# A minibinder against a YopX family protein

A phenylalanine on one of the target's loops is the landmark of this site, with side chains from all three helices of the starting binder gathered around it. The target is a YopX family protein from Mammaliicoccus sciuri, possibly a single domain of it, and the binder has 67 residues. All structures and outcomes here are computed, and none has been checked by experiment.

Target sequence: MKNYKAFLRDWNKTVDVAEINFYDQTITWIDYDVWTKEHVKEIESFDDVEIMEPTGLMDNNDKYIYTKDIALDLFSNEYGEIVYKEGAYYLKVGEWYELLSDVNHSIKVHGNIFENKDLLGGR

Starting binder: SLESLFPPEALDVVANGFRDRRHLRAALRHWGRKQGLDASRIPVEVPDDPEERVEAFLRSVAALLAQ

Predicted complex (target, then binder):
Amino acid sequence: MKNYKAFLRDWNKTVDVAEINFYDQTITWIDYDVWTKEHVKEIESFDDVEIMEPTGLMDNNDKYIYTKDIALDLFSNEYGEIVYKEGAYYLKVGEWYELLSDVNHSIKVHGNIFENKDLLGGR
Amino acid sequence: SLESLFPPEALDVVANGFRDRRHLRAALRHWGRKQGLDASRIPVEVPDDPEERVEAFLRSVAALLAQ
């Protein structure tokens, strides 16, 4: 089963989501405590995270693709954002959209809009 | 040569990664758009043989550049 990912604003990092509690509006993720050498379940409010939805598709490196990922298009050498729009997932490059299932084999995920936004803005 | 216009990784996708014509057309459209060219009228072929598929893609690129 494909997991969700989340960007944790207070931690400034992207993690795999272990649980989503819609009633409490929280997620959990598993942290490794290097001091105790144990895995610890951490809880975050929806207000403190950015949820990244699984698209169900893999990129050219067999890496699962999530919404808000940034991917490089091998044919245009441009970066795009993975977005959900009107019932489907797309690669968005500037104002241009391409259905993700048409291009997933020709892109590589390089980051996400929270950690790597500069890839989209420039150059 | 036309091959030099693409990183080897992209041509490997053409040879080994594409499933059908829509994938090849999207690749040609993305490359063409970056060049300021409209690929919508360019015929695309998807031969079964990987080397022939790369050759077909490059013929489509040549056709795009010639229009």

That phenylalanine is the target's F75. Beside it lies L74, and the site extends over the target's acidic D73, E78, E98 and D102. Substitutions are always in the binder, and each mutant is made from, and compared with, the best design so far.

## 1. A10P + R33A

A10P + R33A is evaluated for predicted binding, and the call is strongly unfavorable. A10, in helix 1, rests against target L74 and F75, while R33, in helix 2, lies on target W96. The mutant has no reliable pose. Proline may distort the helix and alanine may give up a useful contact, but their effects cannot be separated.

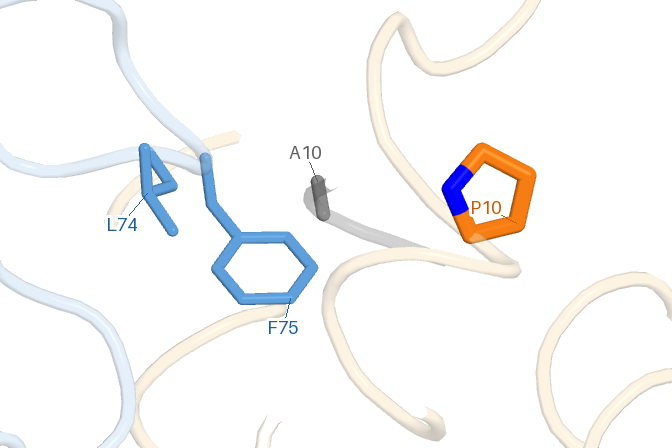
A10P, laid onto the earlier pose near target L74 and F75, with the old side chain gray, the new one orange and target residues blue. Only one of the repeated predictions is pictured each time, with dashes for its possible hydrogen bonds; a bond that most other predictions lack is treated as absent in the text.

## 2. F6L

F6L: no real change in predicted binding. The loop residue F6 leans on target F75, which leucine only grazes. Binder A10 also loses target L74, while binder F18 picks up target H105. We keep F6, though its ring seems dispensable.

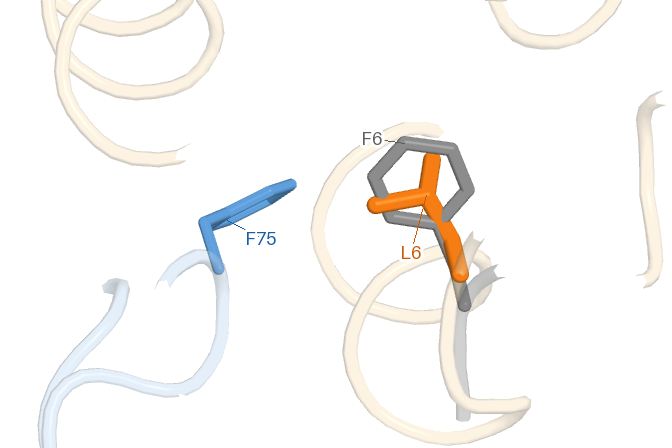
F6L beside target F75.

## 3. F6E + K34R

With F6E + K34R, much predicted affinity is lost. K34, in helix 2, touches target S76 and forms a salt bridge with target E78, but the mutant cannot be placed with confidence. Arginine keeps the charge, so I suspect the carboxylate introduced beside target F75, though neither substitution is tested alone.

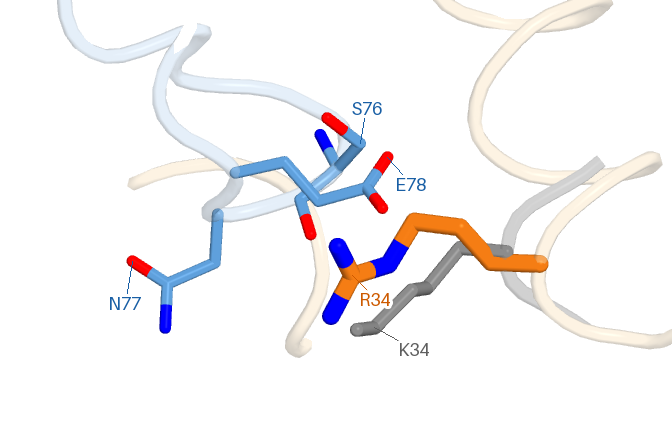
K34R, laid onto the earlier pose near target S76, N77 and E78.

## 4. H23R

For H23R, the binding prediction is unfavorable. In helix 2, arginine does just what histidine does, hydrogen bonding to the backbone of target S101 and lying against target D102. Binder E9 stops packing against target K108, but the contacts offer no clear explanation.

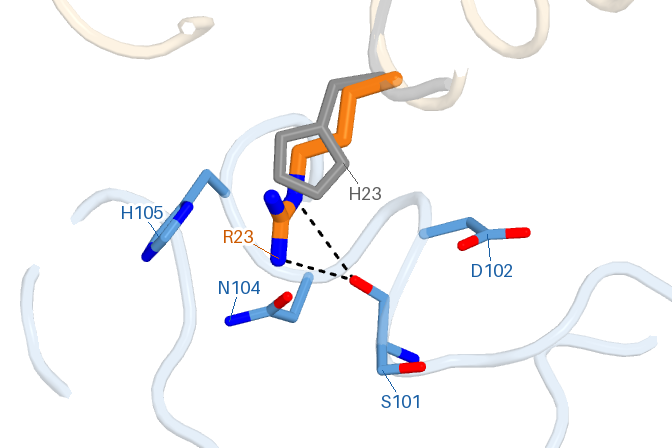
H23R with target S101, D102, N104 and H105.

## 5. R19Q + H30R

R19Q + H30R: a better binder in the model. Loop position 19 makes no lasting contact with either side chain. In helix 2, H30 hydrogen bonds to target D73 and E98. Arginine stays against both and against target V103, but trades those bonds for a salt bridge to D73 and a hydrogen bond to target S106.

A full positive charge among these acids is the likelier source of the gain, though it is not isolated. Binder E9 loses its packing against target K108 here too, so that loss hardly explains mutant 4. Both substitutions go forward.

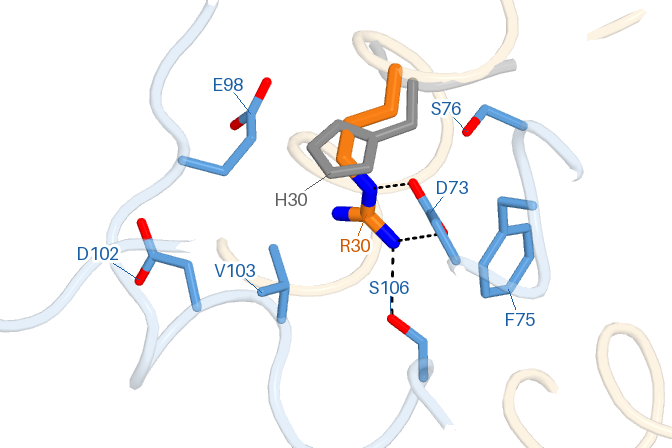
H30R among target D73, E98, V103 and S106.

## 6. A10R + F57H

As a result of A10R + F57H, predicted affinity falls sharply. A10 and F57, the latter in helix 3, both contact target F75, and no trustworthy pose remains once they are replaced. Crowding at position 10, added polarity around the ring, or both could be responsible.

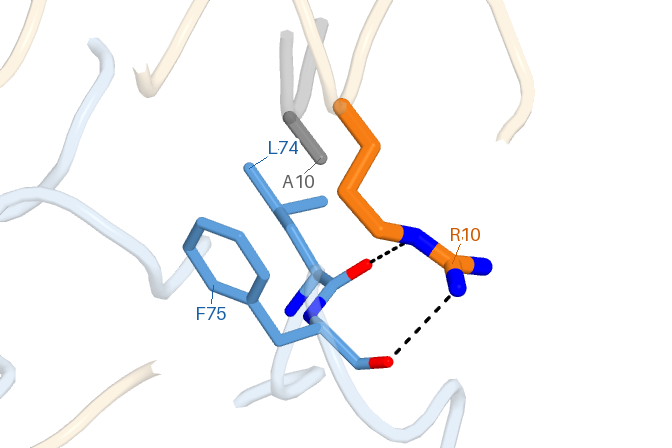
A10R near target L74 and F75.

## 7. P7R

The call on P7R is favorable for predicted binding. Proline, in the loop before helix 1, scarcely reaches target L74. Arginine lies along that leucine and hydrogen bonds to target N77, apparently putting both its aliphatic stem and its polar tip to use. It joins the best design so far.

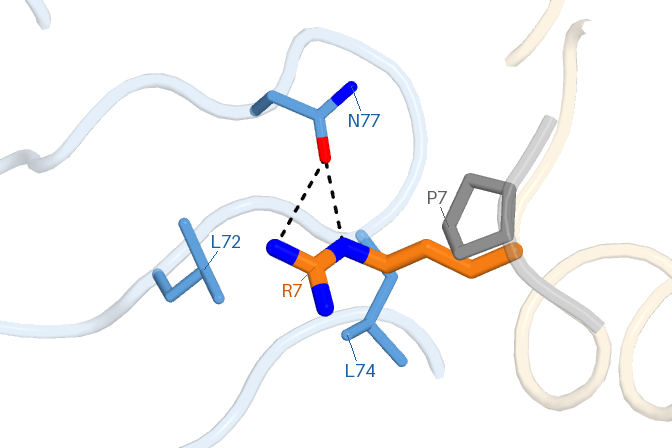
P7R with target L72, L74 and N77.

## 8. R7Q + R30K

R7Q + R30K: a worse binder by prediction. Lysine reproduces the contacts of R30, including the salt bridge to target D73, whereas glutamine lets go of target L74 and N77. That points toward position 7, without clearing the lysine.

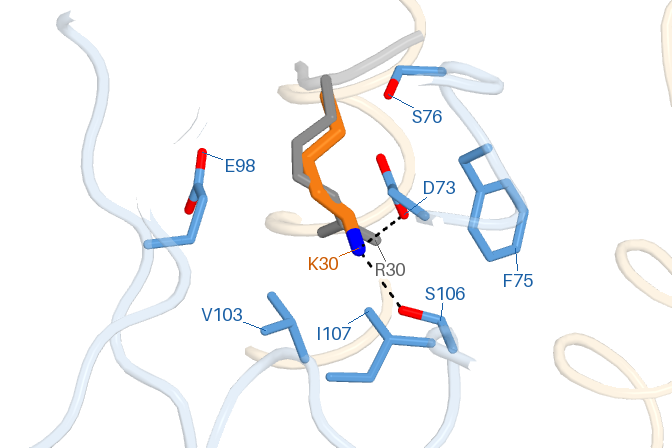
R30K among target D73, E98, V103 and S106.

## 9. R7S + V13A

With R7S + V13A, predicted affinity is lost. Serine also fails to hold target L74 and N77. V13, in helix 1, sits against target F75 and S106, while alanine only brushes target N60, F75 and H105. Binder E9 gains target L74 and binder F18 gains target S106, apparently without making up the difference.

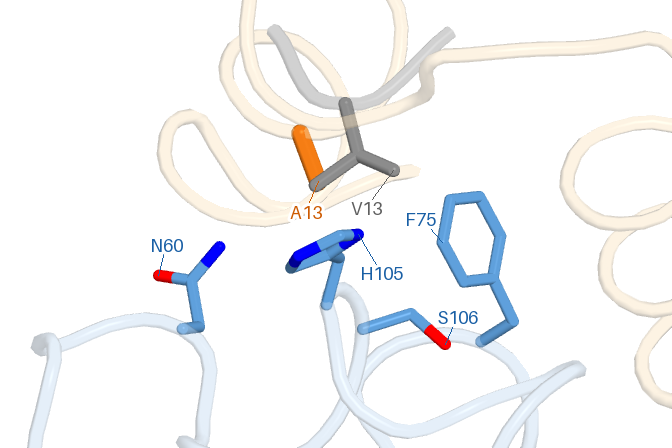
V13A with target N60, F75, H105 and S106.

## 10. R41G

R41G comes out neutral for predicted binding. Neither side chain at this loop position makes a persistent contact with the target, which fits the result. R41 stays.

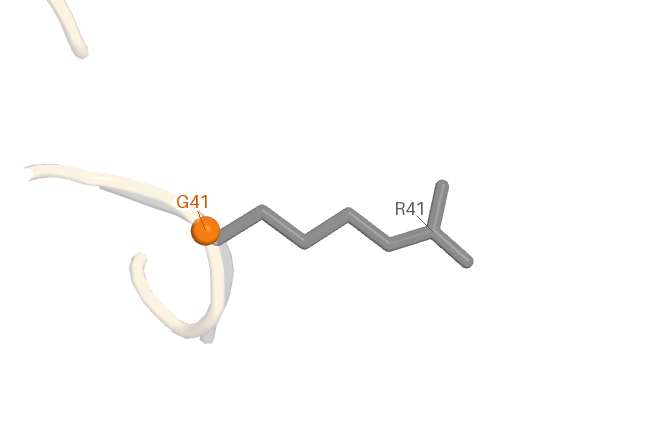
R41G, with no target residue close enough to be drawn.

## 11. A10G + F18T

A10G + F18T: essentially no change in modelled binding. Glycine keeps only a slight touch on target L74 and F75, and threonine gives up the contacts of loop residue F18 with target F75 and H105. Binder E9 moves against target L74, perhaps compensating. Neither substitution is kept.

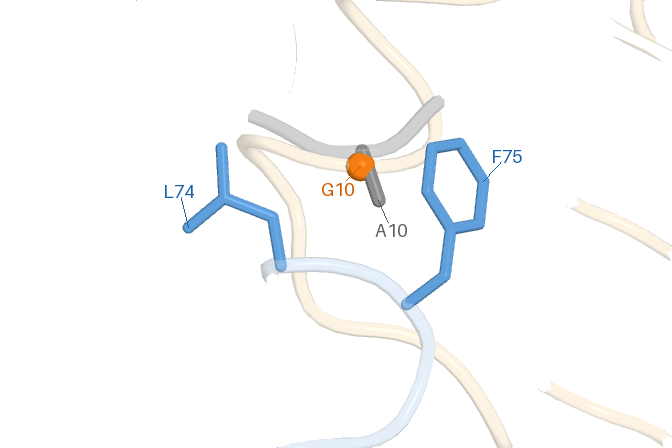
A10G beside target L74 and F75.

## 12. A10L + F18N

A10L + F18N costs a great deal of predicted affinity. Leucine still meets target L74 and F75, asparagine only skims target H105, and binder R30 loses its packing against target D73. Since the previous mutant tolerates losing F18, I suspect that leucine is too bulky and shifts the binder, although asparagine may carry its own cost.

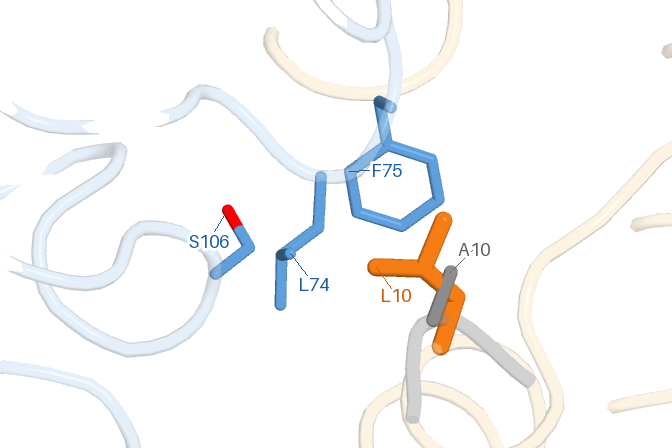
A10L with target L74, F75 and S106.

## 13. F6L

Evaluated in this newer background, F6L is again predicted to be neutral. Leucine largely withdraws from target F75, while binder E9 gains target L74. F6 stays in place.

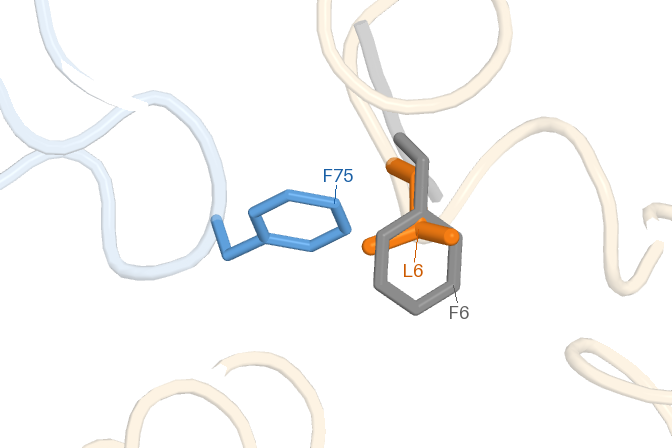
F6L next to target F75.

## 14. V13S + H23Q

V13S + H23Q: a better binder, as computed. Serine replaces valine's packing against target F75 and S106 with glancing contacts to target N60, F75 and H105. Glutamine keeps histidine's hydrogen bond to the target S101 backbone and its contacts with target D102 and H105. Binder E9 gains target L74, but it does so in neutral and worse mutants too.

The contacts do not explain this gain, and neither substitution can claim it alone. Both go forward. Valine is evidently not essential, which makes R7S the stronger suspect in mutant 9.

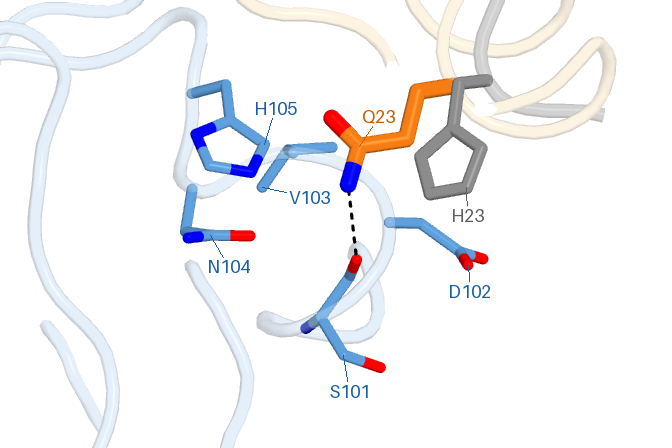
H23Q with target S101, D102, N104 and H105.

## 15. E9V + R30H

As a result of E9V + R30H, predicted affinity drops steeply. The pair removes two salt bridges, from E9 in helix 1 to target K108 and from R30 to target D73, and no convincing pose emerges. The starting binder docks with H30, so losing E9, alone or together with R30, may be what tips it.

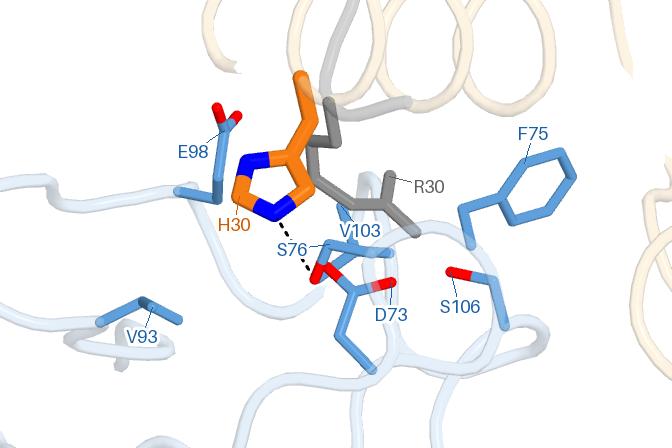
R30H near target D73, E98, V103 and S106.

## 16. R29F + F57L

The binding prediction for R29F + F57L is unfavorable. In helix 2, phenylalanine forfeits the salt bridge from R29 to target E98, while L57 hardly reaches target F75. Binder W31 also leaves F75, and the hydrogen bond to target S106 passes from binder R30 to Q19. Either the lost charge or the looser packing could account for the decline.

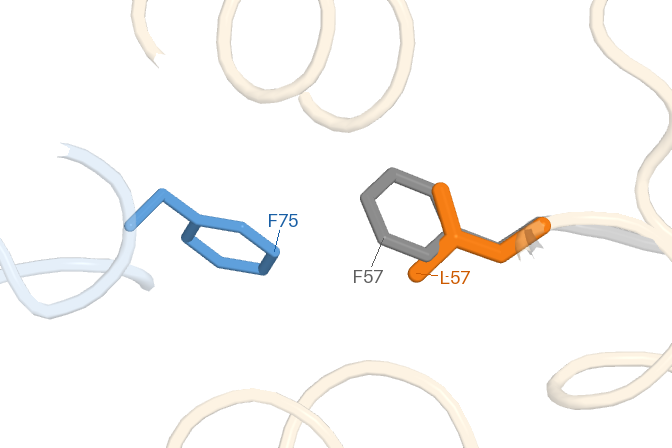
F57L beside target F75.

## 17. F18R

F18R: no appreciable change in predicted binding. Arginine keeps the contact with target H105 and adds a salt bridge to target D62, a hydrogen bond to the target N60 backbone and a backbone hydrogen bond with H105. Binder Q19 and Q23 gain hydrogen bonds to target S106 and H105, respectively.

Meanwhile, binder R30 and W31 lose their packing against target D73 and F75, and binder K34 loses its bridge to target E78. Gains on one side seem to be paid for on the other, and F18 stays.

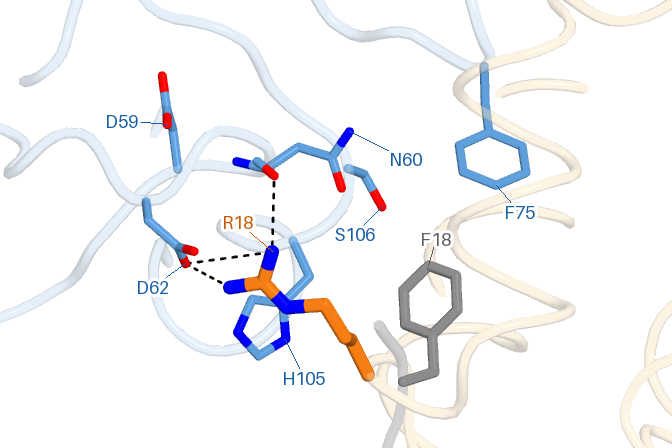
F18R with target N60, D62, H105 and S106.

## What this target wants

The best design overall is mutant 14, which carries P7R + V13S + R19Q + H23Q + H30R. Its interface is modelled with confidence, and its predicted binding is far better than that of the starting binder.

Final binder: SLESLFRPEALDSVANGFQDRRQLRAALRRWGRKQGLDASRIPVEVPDDPEERVEAFLRSVAALLAQ

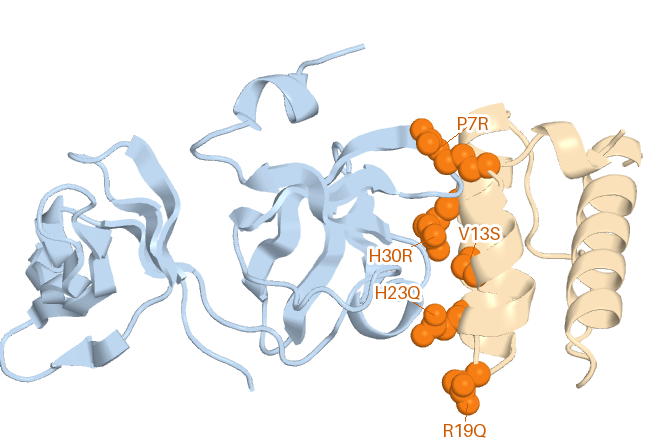
The final complex, with the target pale blue, the binder pale orange and the side chains that differ from the start as orange spheres.

The predictions favor a nonpolar collar around target F75, made of binder F6, A10, V14, A27, W31 and F57. Position 6 accepts leucine, and position 10 appears to need a small residue. At the edge, arginine at binder position 7 spans target L74 and N77, and is the only substitution shown to help by itself.

They also favor matched charges. Binder R22, R30 and K34 pair with target D102, D73 and E78, respectively, binder R29 and R33 both with target E98, and binder E9 with target K108. Binder position 23 bonds to the target S101 backbone and suits glutamine or histidine, while position 13 accepts serine and positions 18 and 41 tolerate change.

The predictions argue against arginine at 23 and, from paired substitutions only, against proline or bulk at 10, charged or polar replacements at 6, 10 and 57, shorter side chains at 7, and removing the salt bridges at 9, 29 and 30.